The target is a DUF3795 domain-containing protein from Uliginosibacterium sp.

Target sequence: MNKELIAYCGLYCGGCRVYQATQAGKPEHYEDGSPMVCTGCRSLGPVAAWCDTQCAIKQCCRDRGVDNCLACDDNPCDKMTGFMQDPAYPYHLEVQDNMTRLREIGPDAWVRAMEARYRCKACAQTFNWFERTCSACGQPTP

Starting binder sequence: SVEREIEELLRAVDGNADDEELRRRFFDFLRRNFPDEEEYYEAMFEQLKAAGYSDREIVRVFLKFYLRRVRRQQ

Predicted complex (target, then binder):
Amino acid sequence: MNKELIAYCGLYCGGCRVYQATQAGKPEHYEDGSPMVCTGCRSLGPVAAWCDTQCAIKQCCRDRGVDNCLACDDNPCDKMTGFMQDPAYPYHLEVQDNMTRLREIGPDAWVRAMEARYRCKACAQTFNWFERTCSACGQPTP
Amino acid sequence: SVEREIEELLRAVDGNADDEELRRRFFDFLRRNFPDEEEYYEAMFEQLKAAGYSDREIVRVFLKFYLRRVRRQQ
Repeated sequence: MNKELIAYCGLYCGGCRVYQATQAGKPEHYEDGSPMVCTGCRSLGPVAAWCDTQCAIKQCCRDRGVDNCLACDDNPCDKMTGFMQDPAYPYHLEVQDNMTRLREIGPDAWVRAMEARYRCKACAQTFNWFERTCSACGQPTP
Repeated sequence: SVEREIEELLRAVDGNADDEELRRRFFDFLRRNFPDEEEYYEAMFEQLKAAGYSDREIVRVFLKFYLRRVRRQQ
């Protein structure tokens, strides 16, 4: 079941650099030397420390018992609007469309579609949320 | 307390316990305190081993995550 890759906010965890590094066995490290391990936003296992302790959207969804922000009657709320408009993270603009798509095609098809979206069409290398060009071959990413 | 058990195991991770002992003690802890999650963590342990992590690294990561969870519930 790939629901672990569907973040509460509508991001695809397979596009996350920390998740990708975890899967590759080449983690980044915190200042104390411990590896940054993330197994997915919804995972019962380790989640990156910021996502685990600081993400207001995840905390809100869990407190309200909603599966994601599209299921919330207050959407779009100030938390979601602020998240989408954060200039440090331009890919956050996509999350409402991502969640609408999830409702339309279901979680299994969504994860497959997202995996394909984050795979370079020219060389099949996986790229991350921040990448505008594939770091392996230089082709533009969507 | 569960928190104190986790802290003790984290000290063992930083100490001289070998990797096999750390793995055994973590899963003993899990069976006592979170038995419904044991099977999930066994599968994840094997996945991380296959990705190239050591037993010690995996146990440290799992314990730090559980410590955050337990402290959050207080």

None of these binders has been made or assayed, so every structure and outcome is a computed prediction.

## Step 1: R68K

What happens when Arg68, in helix 4 of the starting binder, becomes lysine?

Prediction: R68K brings a large predicted loss. Arg68 forms a salt bridge with target Asp52, hydrogen-bonds to the Val47 backbone and rests against Ala49. The variant cannot be placed reliably on the target, suggesting that positive charge alone does not replace arginine's reach and branched hydrogen-bonding tip. The starting design remains the template, the best so far and the basis for further edits.

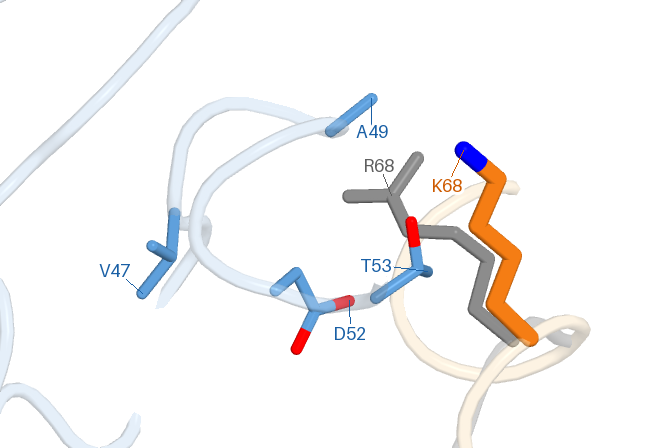
R68K laid onto the starting pose, with the old side chain in gray, the new in orange, and target Val47, Ala49 and Asp52 in blue. Only one of the repeated predictions is pictured each time, with dashes for its possible hydrogen bonds; the description keeps to bonds found in a majority of the models.

## Step 2: Y53F

Does it matter if Tyr53, in a binder loop, loses its hydroxyl?

Prediction: Y53F is expected to enhance affinity. Tyrosine hydrogen-bonds to the backbone of target Thr22 and lies against Gly25, Pro27 and Val37. Phenylalanine gives up that bond but extends the packing to Thr22 and Pro35. This largely nonpolar patch seems to suit a plain aromatic ring. The edit joins the template.

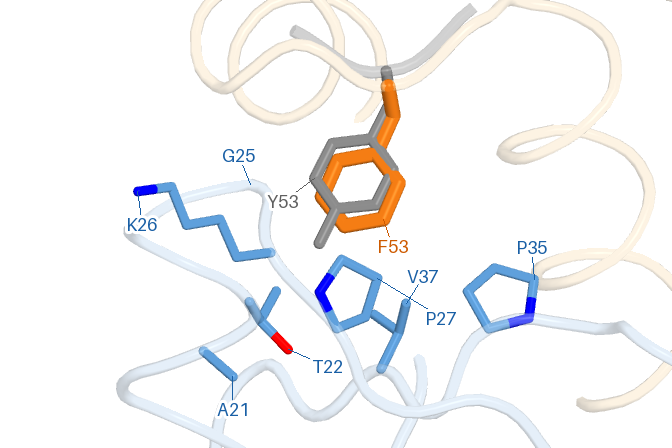
Y53F among target Thr22, Gly25, Pro27, Pro35 and Val37.

## Step 3: Q47M

How does methionine fare in place of Gln47, in binder helix 3?

Prediction: The modelled interaction gets weaker with Q47M. Glutamine has no lasting target contact, and methionine only grazes target Gln23 and Thr39. Meanwhile, binder Phe53 loses its packing against target Pro35, as does binder Arg60 against target Ser34. Those losses may outweigh such a marginal addition, and the template keeps Gln47.

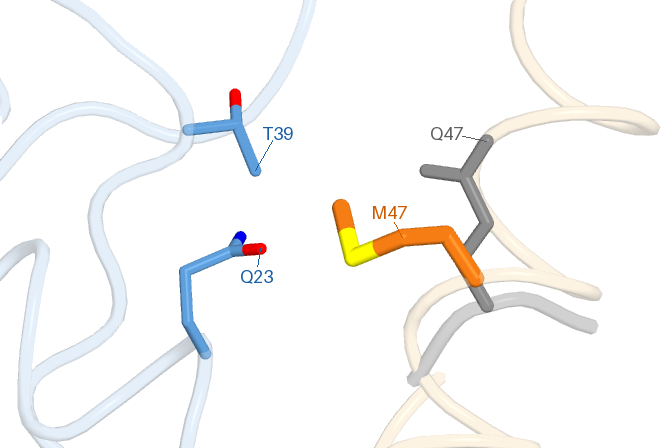
Q47M beside target Gln23 and Thr39.

## Step 4: L48T

What follows from swapping binder Leu48, in helix 3, for threonine?

Prediction: L48T is expected to reduce affinity sharply. Leucine merely brushes target Thr22, yet the variant has no dependable bound arrangement, so direct contacts do not explain the result. Threonine is smaller, more polar and less suited to helices, and may unsettle the binder's own fold. Leu48 stays.

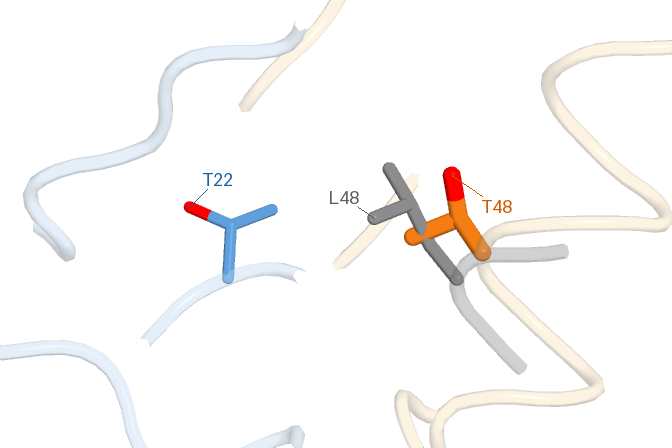
L48T near target Thr22.

## Step 5: Y40F

What is the effect of removing the hydroxyl from Tyr40, in binder helix 3?

Prediction: Y40F leaves the modelled interaction about the same. Hydrogen bonds to target Glu4 and the target Leu44 backbone disappear, while the ring stays against that leucine and also meets Gly45. Binder Met44 loses touch with target Pro46. The hydroxyl appears dispensable, but with no clear gain the template retains Tyr40.

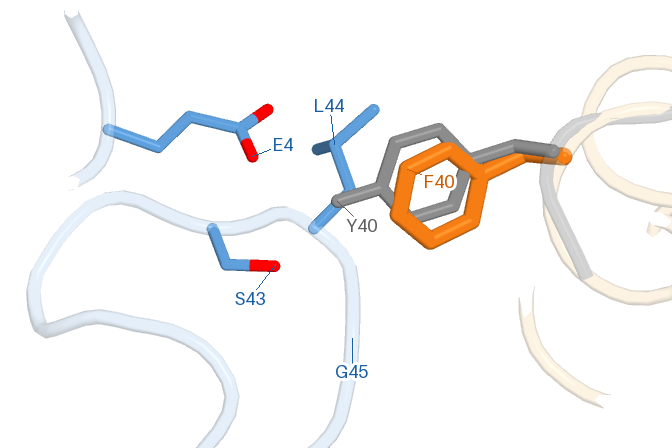
Y40F with target Glu4, Leu44 and Gly45.

## Step 6: Y41W

How does the interface respond to tryptophan at neighbouring binder Tyr41?

Prediction: The modelled interaction gets much weaker with Y41W. A hydrogen bond to the backbone of target Leu44 gives way to packing against Gly45 and Pro46. Binder Met44 loses contact with those same residues, and binder Tyr40 switches its hydrogen bond from target Glu4 to Gly45. The larger ring probably crowds its neighbours. The edit is dropped.

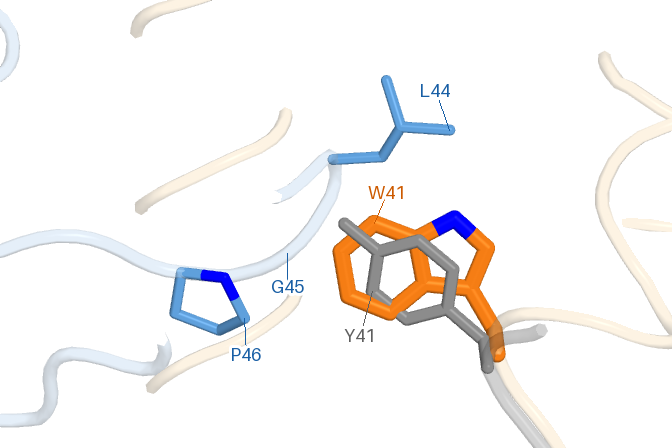
Y41W beside target Leu44, Gly45 and Pro46.

## Step 7: D14A

What does alanine do in place of Asp14, in binder helix 1?

Prediction: D14A yields a predicted gain. Neither side chain makes sustained contact with the target. Elsewhere, binder Tyr41 gains packing against target Leu44, and binder Arg60 gains a hydrogen bond to the backbone of target Asp32. The effect is presumably indirect, perhaps through alanine's preference for helices or the removal of a negative charge. The template now carries D14A and Y53F.

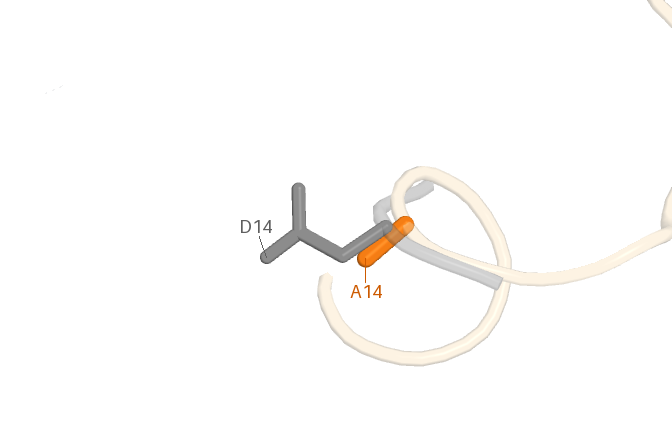
D14A, with no target residue near enough to be drawn.

## Step 8: R68V

What if binder Arg68 becomes a short, nonpolar valine?

Prediction: A large predicted loss follows R68V. Valine scarcely reaches target Asp52, and the salt bridge, the Val47 backbone bond and the Ala49 packing all vanish. Binder Tyr41, Phe53 and Arg60 also lose contacts, although binder Tyr40 gains a hydrogen bond to target Ser43. Together with R68K, this points to a specific need for arginine, which stays.

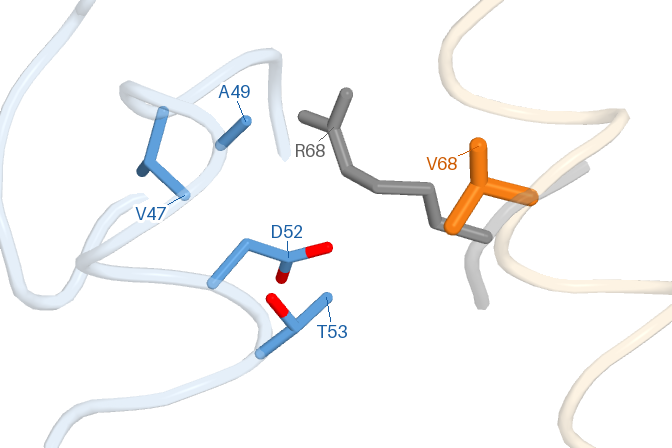
R68V with target Val47, Ala49 and Asp52.

## Step 9: Y41W with Ala14

How does tryptophan at binder position 41 fare now that the template contains Ala14?

Prediction: Y41W is again expected to reduce affinity. Tryptophan lies against target Gly45 and Pro46 but lacks tyrosine's hydrogen bond and packing with target Leu44. Binder Tyr40 again trades target Glu4 for Gly45, which binder Met44 no longer touches. The repeated pattern supports the idea that the ring is too bulky. Tyr41 is kept.

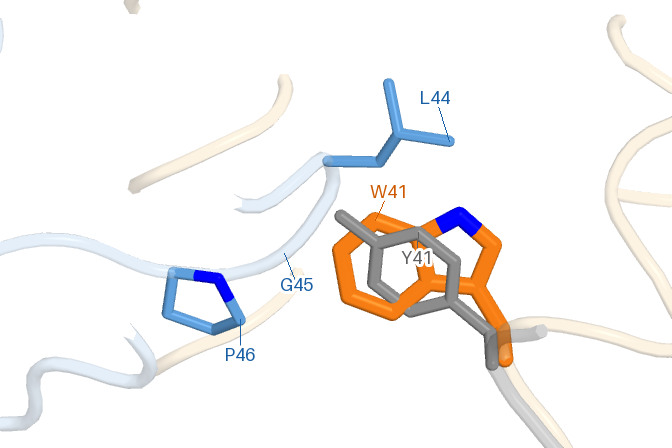
Y41W in the Ala14 template, near target Leu44, Gly45 and Pro46.

## Step 10: F65S

What comes of shrinking Phe65, in binder helix 4, to serine?

Prediction: F65S makes little difference to predicted affinity. Phenylalanine spans target Gly45, Pro46, Val47 and Asp52, whereas serine meets only Pro46. Binder Arg68 picks up packing against target Thr53, which may compensate, or the ring may contribute less than its footprint suggests. The template is unchanged.

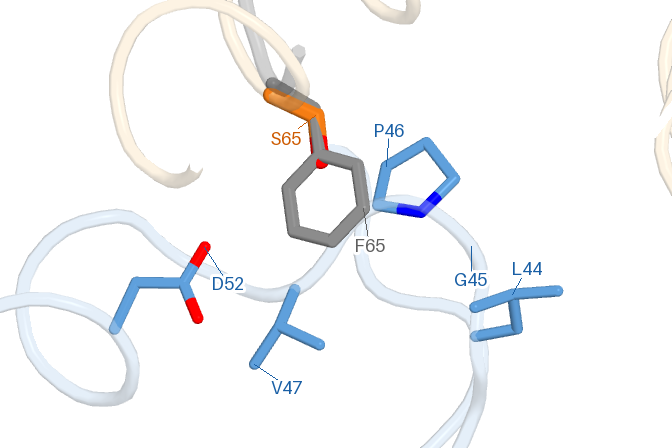
F65S beside target Gly45, Pro46, Val47 and Asp52.

## Step 11: F65H

How does histidine's polar ring compare with binder Phe65?

Prediction: With F65H, the modelled interaction holds roughly steady. Histidine gives up target Val47 and Asp52, but packs along target Leu44, Gly45 and Pro46 and hydrogen-bonds to the backbone of that leucine and glycine. This looks like an even exchange of packing for polar bonds, and Phe65 remains.

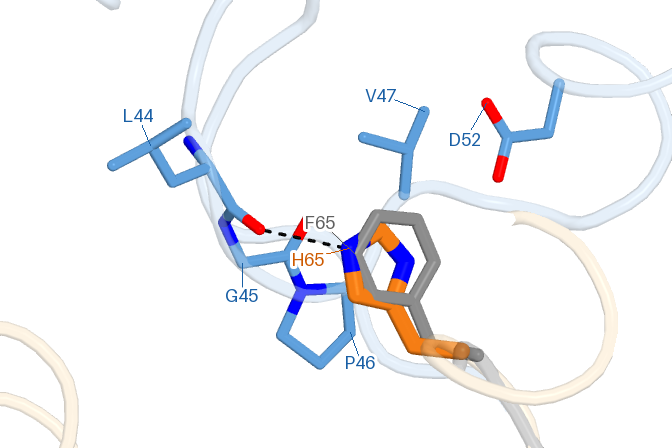
F65H with target Leu44, Gly45, Pro46, Val47 and Asp52.

## Step 12: V61D

What happens when aspartate replaces Val61, in binder helix 4?

Prediction: V61D is expected to reduce affinity greatly. Valine nestles against target Pro35, Val37 and Pro46, while the variant yields no trustworthy placement on the target. A likely reason is that aspartate would have to shed water in this hydrophobic patch without a partner for its charge. The edit is discarded.

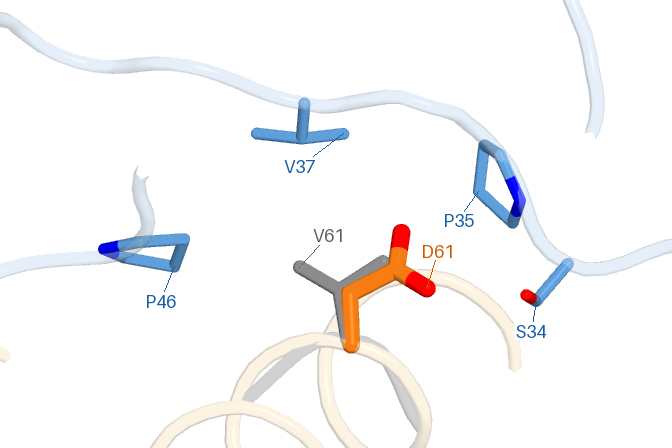
V61D laid onto the template's pose, among target Pro35, Val37 and Pro46.

## Step 13: F65M

What does a flexible, nonpolar methionine do in place of binder Phe65?

Prediction: F65M produces a large predicted loss. Methionine keeps contact with target Gly45 and Pro46 but not Val47 or Asp52. Serine and histidine also give those up, so that alone cannot be the explanation. The cause may lie in wider rearrangement: binder Tyr40 leaves target Glu4 for Ser43 and Gly45, and binder Tyr41 loses its packing against target Leu44. The template keeps Phe65.

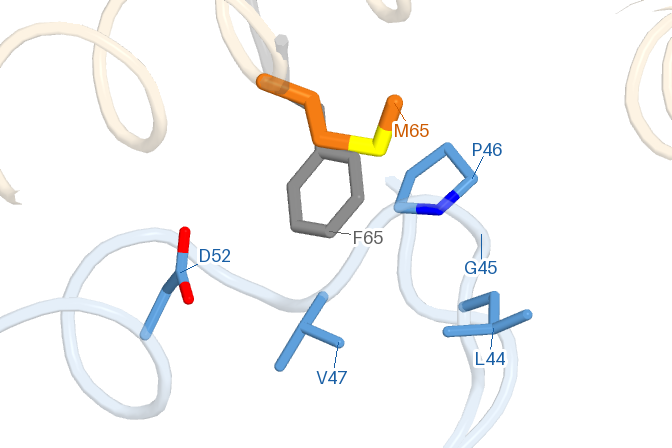
F65M near target Gly45, Pro46, Val47 and Asp52.

## Step 14: K64H

How does the design respond when Lys64, in binder helix 4, becomes histidine?

Prediction: K64H makes the modelled interaction far weaker. Lysine forms a salt bridge with target Asp32 and both hydrogen-bonds to and rests against Ser34. Histidine holds no stable contact, and binder Phe53 also loses target Pro35. Shorter and mostly uncharged, histidine seems a poor partner for this acidic site. Lys64 stays.

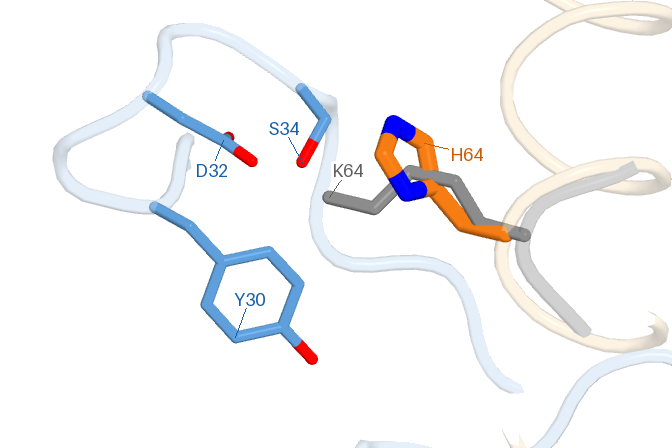
K64H with target Tyr30, Asp32 and Ser34.

## Step 15: F53M

What if methionine takes the place of Phe53 in the binder loop?

Prediction: The predicted loss from F53M is large. The ring's broad contact with target Thr22, Gly25, Pro27, Pro35 and Val37 dwindles to a faint touch on Pro27. Binder Arg60 and Lys64 also lose their hydrogen bonds to target Asp32 and Ser34, respectively. A flat, rigid ring may help seat this whole region. Phe53 is retained.

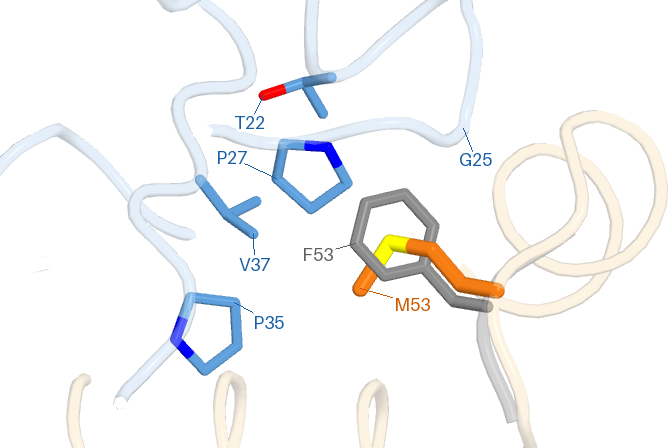
F53M among target Thr22, Gly25, Pro27, Pro35 and Val37.

## Step 16: R72V

What results from changing Arg72, near the end of binder helix 4, to valine?

Prediction: R72V is expected to reduce affinity markedly. Arginine forms a salt bridge and a backbone hydrogen bond with target Asp52, though it sits near the like charge of target Arg62. Valine makes no persistent contact. Losing the attraction apparently costs more than is saved by removing any repulsion, and Arg72 remains.

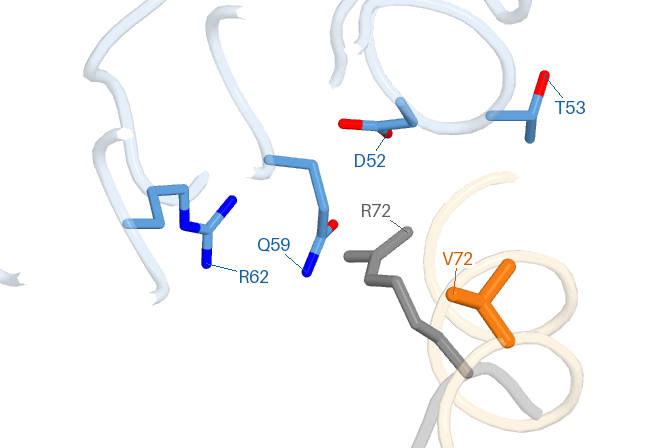
R72V beside target Asp52, Thr53, Gln59 and Arg62.

## Step 17: M44L

How does leucine compare with Met44, in binder helix 3?

Prediction: The modelled interaction gets stronger with M44L. Methionine lies against target Thr39, Gly45 and Pro46, while leucine meets only Thr39, and binder Arg72 loses its hydrogen bond to the backbone of target Asp52. These contacts do not account for the gain, though the less flexible leucine might be easier to hold in place. The edit enters the template.

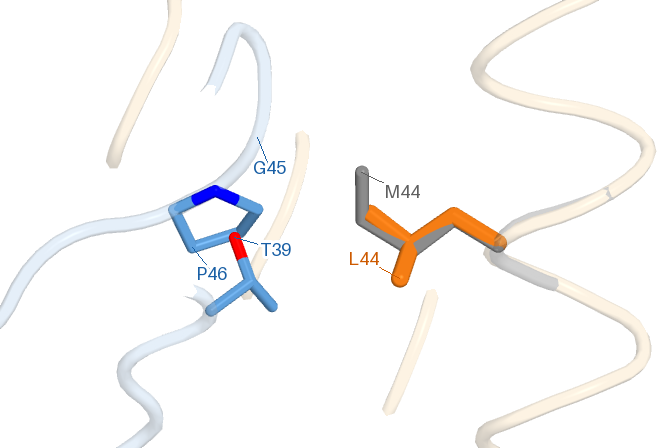
M44L with target Thr39, Gly45 and Pro46.

## What the predictions favor

The best design overall combines D14A, M44L and Y53F, giving a large predicted gain over the start and a confidently modelled interface.

Final binder sequence: SVEREIEELLRAVAGNADDEELRRRFFDFLRRNFPDEEEYYEALFEQLKAAGFSDREIVRVFLKFYLRRVRRQQ

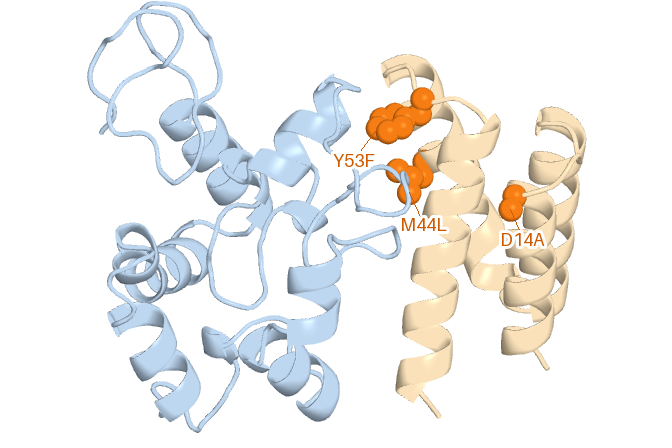
The final complex, with the target in pale blue, the binder in pale orange and the side chains that differ from the start as orange spheres.

The predictions favor a hydrophobic centre flanked by long, positively charged side chains. In the centre, binder Phe53 and Val61 cover the target's Pro27, Pro35, Val37 and Pro46 between them, with binder Phe62 also against Pro46. Position 53 does best with a plain aromatic ring, and position 61 with nonpolar valine. On the flanks, binder Lys64 and Arg60 pair with target Asp32, and binder Arg68 and Arg72 with target Asp52. Even lysine is no substitute at position 68. Binder Arg60 and Phe62 are never edited, so their roles rest on modelled contacts alone.

Elsewhere in the binder, the predictions favor tyrosine at 41, bonded to the target backbone, leucine at 44 and 48, and alanine at 14, away from the interface. Position 40 tolerates phenylalanine, and position 65 tolerates serine or histidine. They argue against a negative charge at 61, tryptophan at 41, threonine at 48, methionine at 47, 53 or 65, and shorter, uncharged side chains at 64, 68 or 72.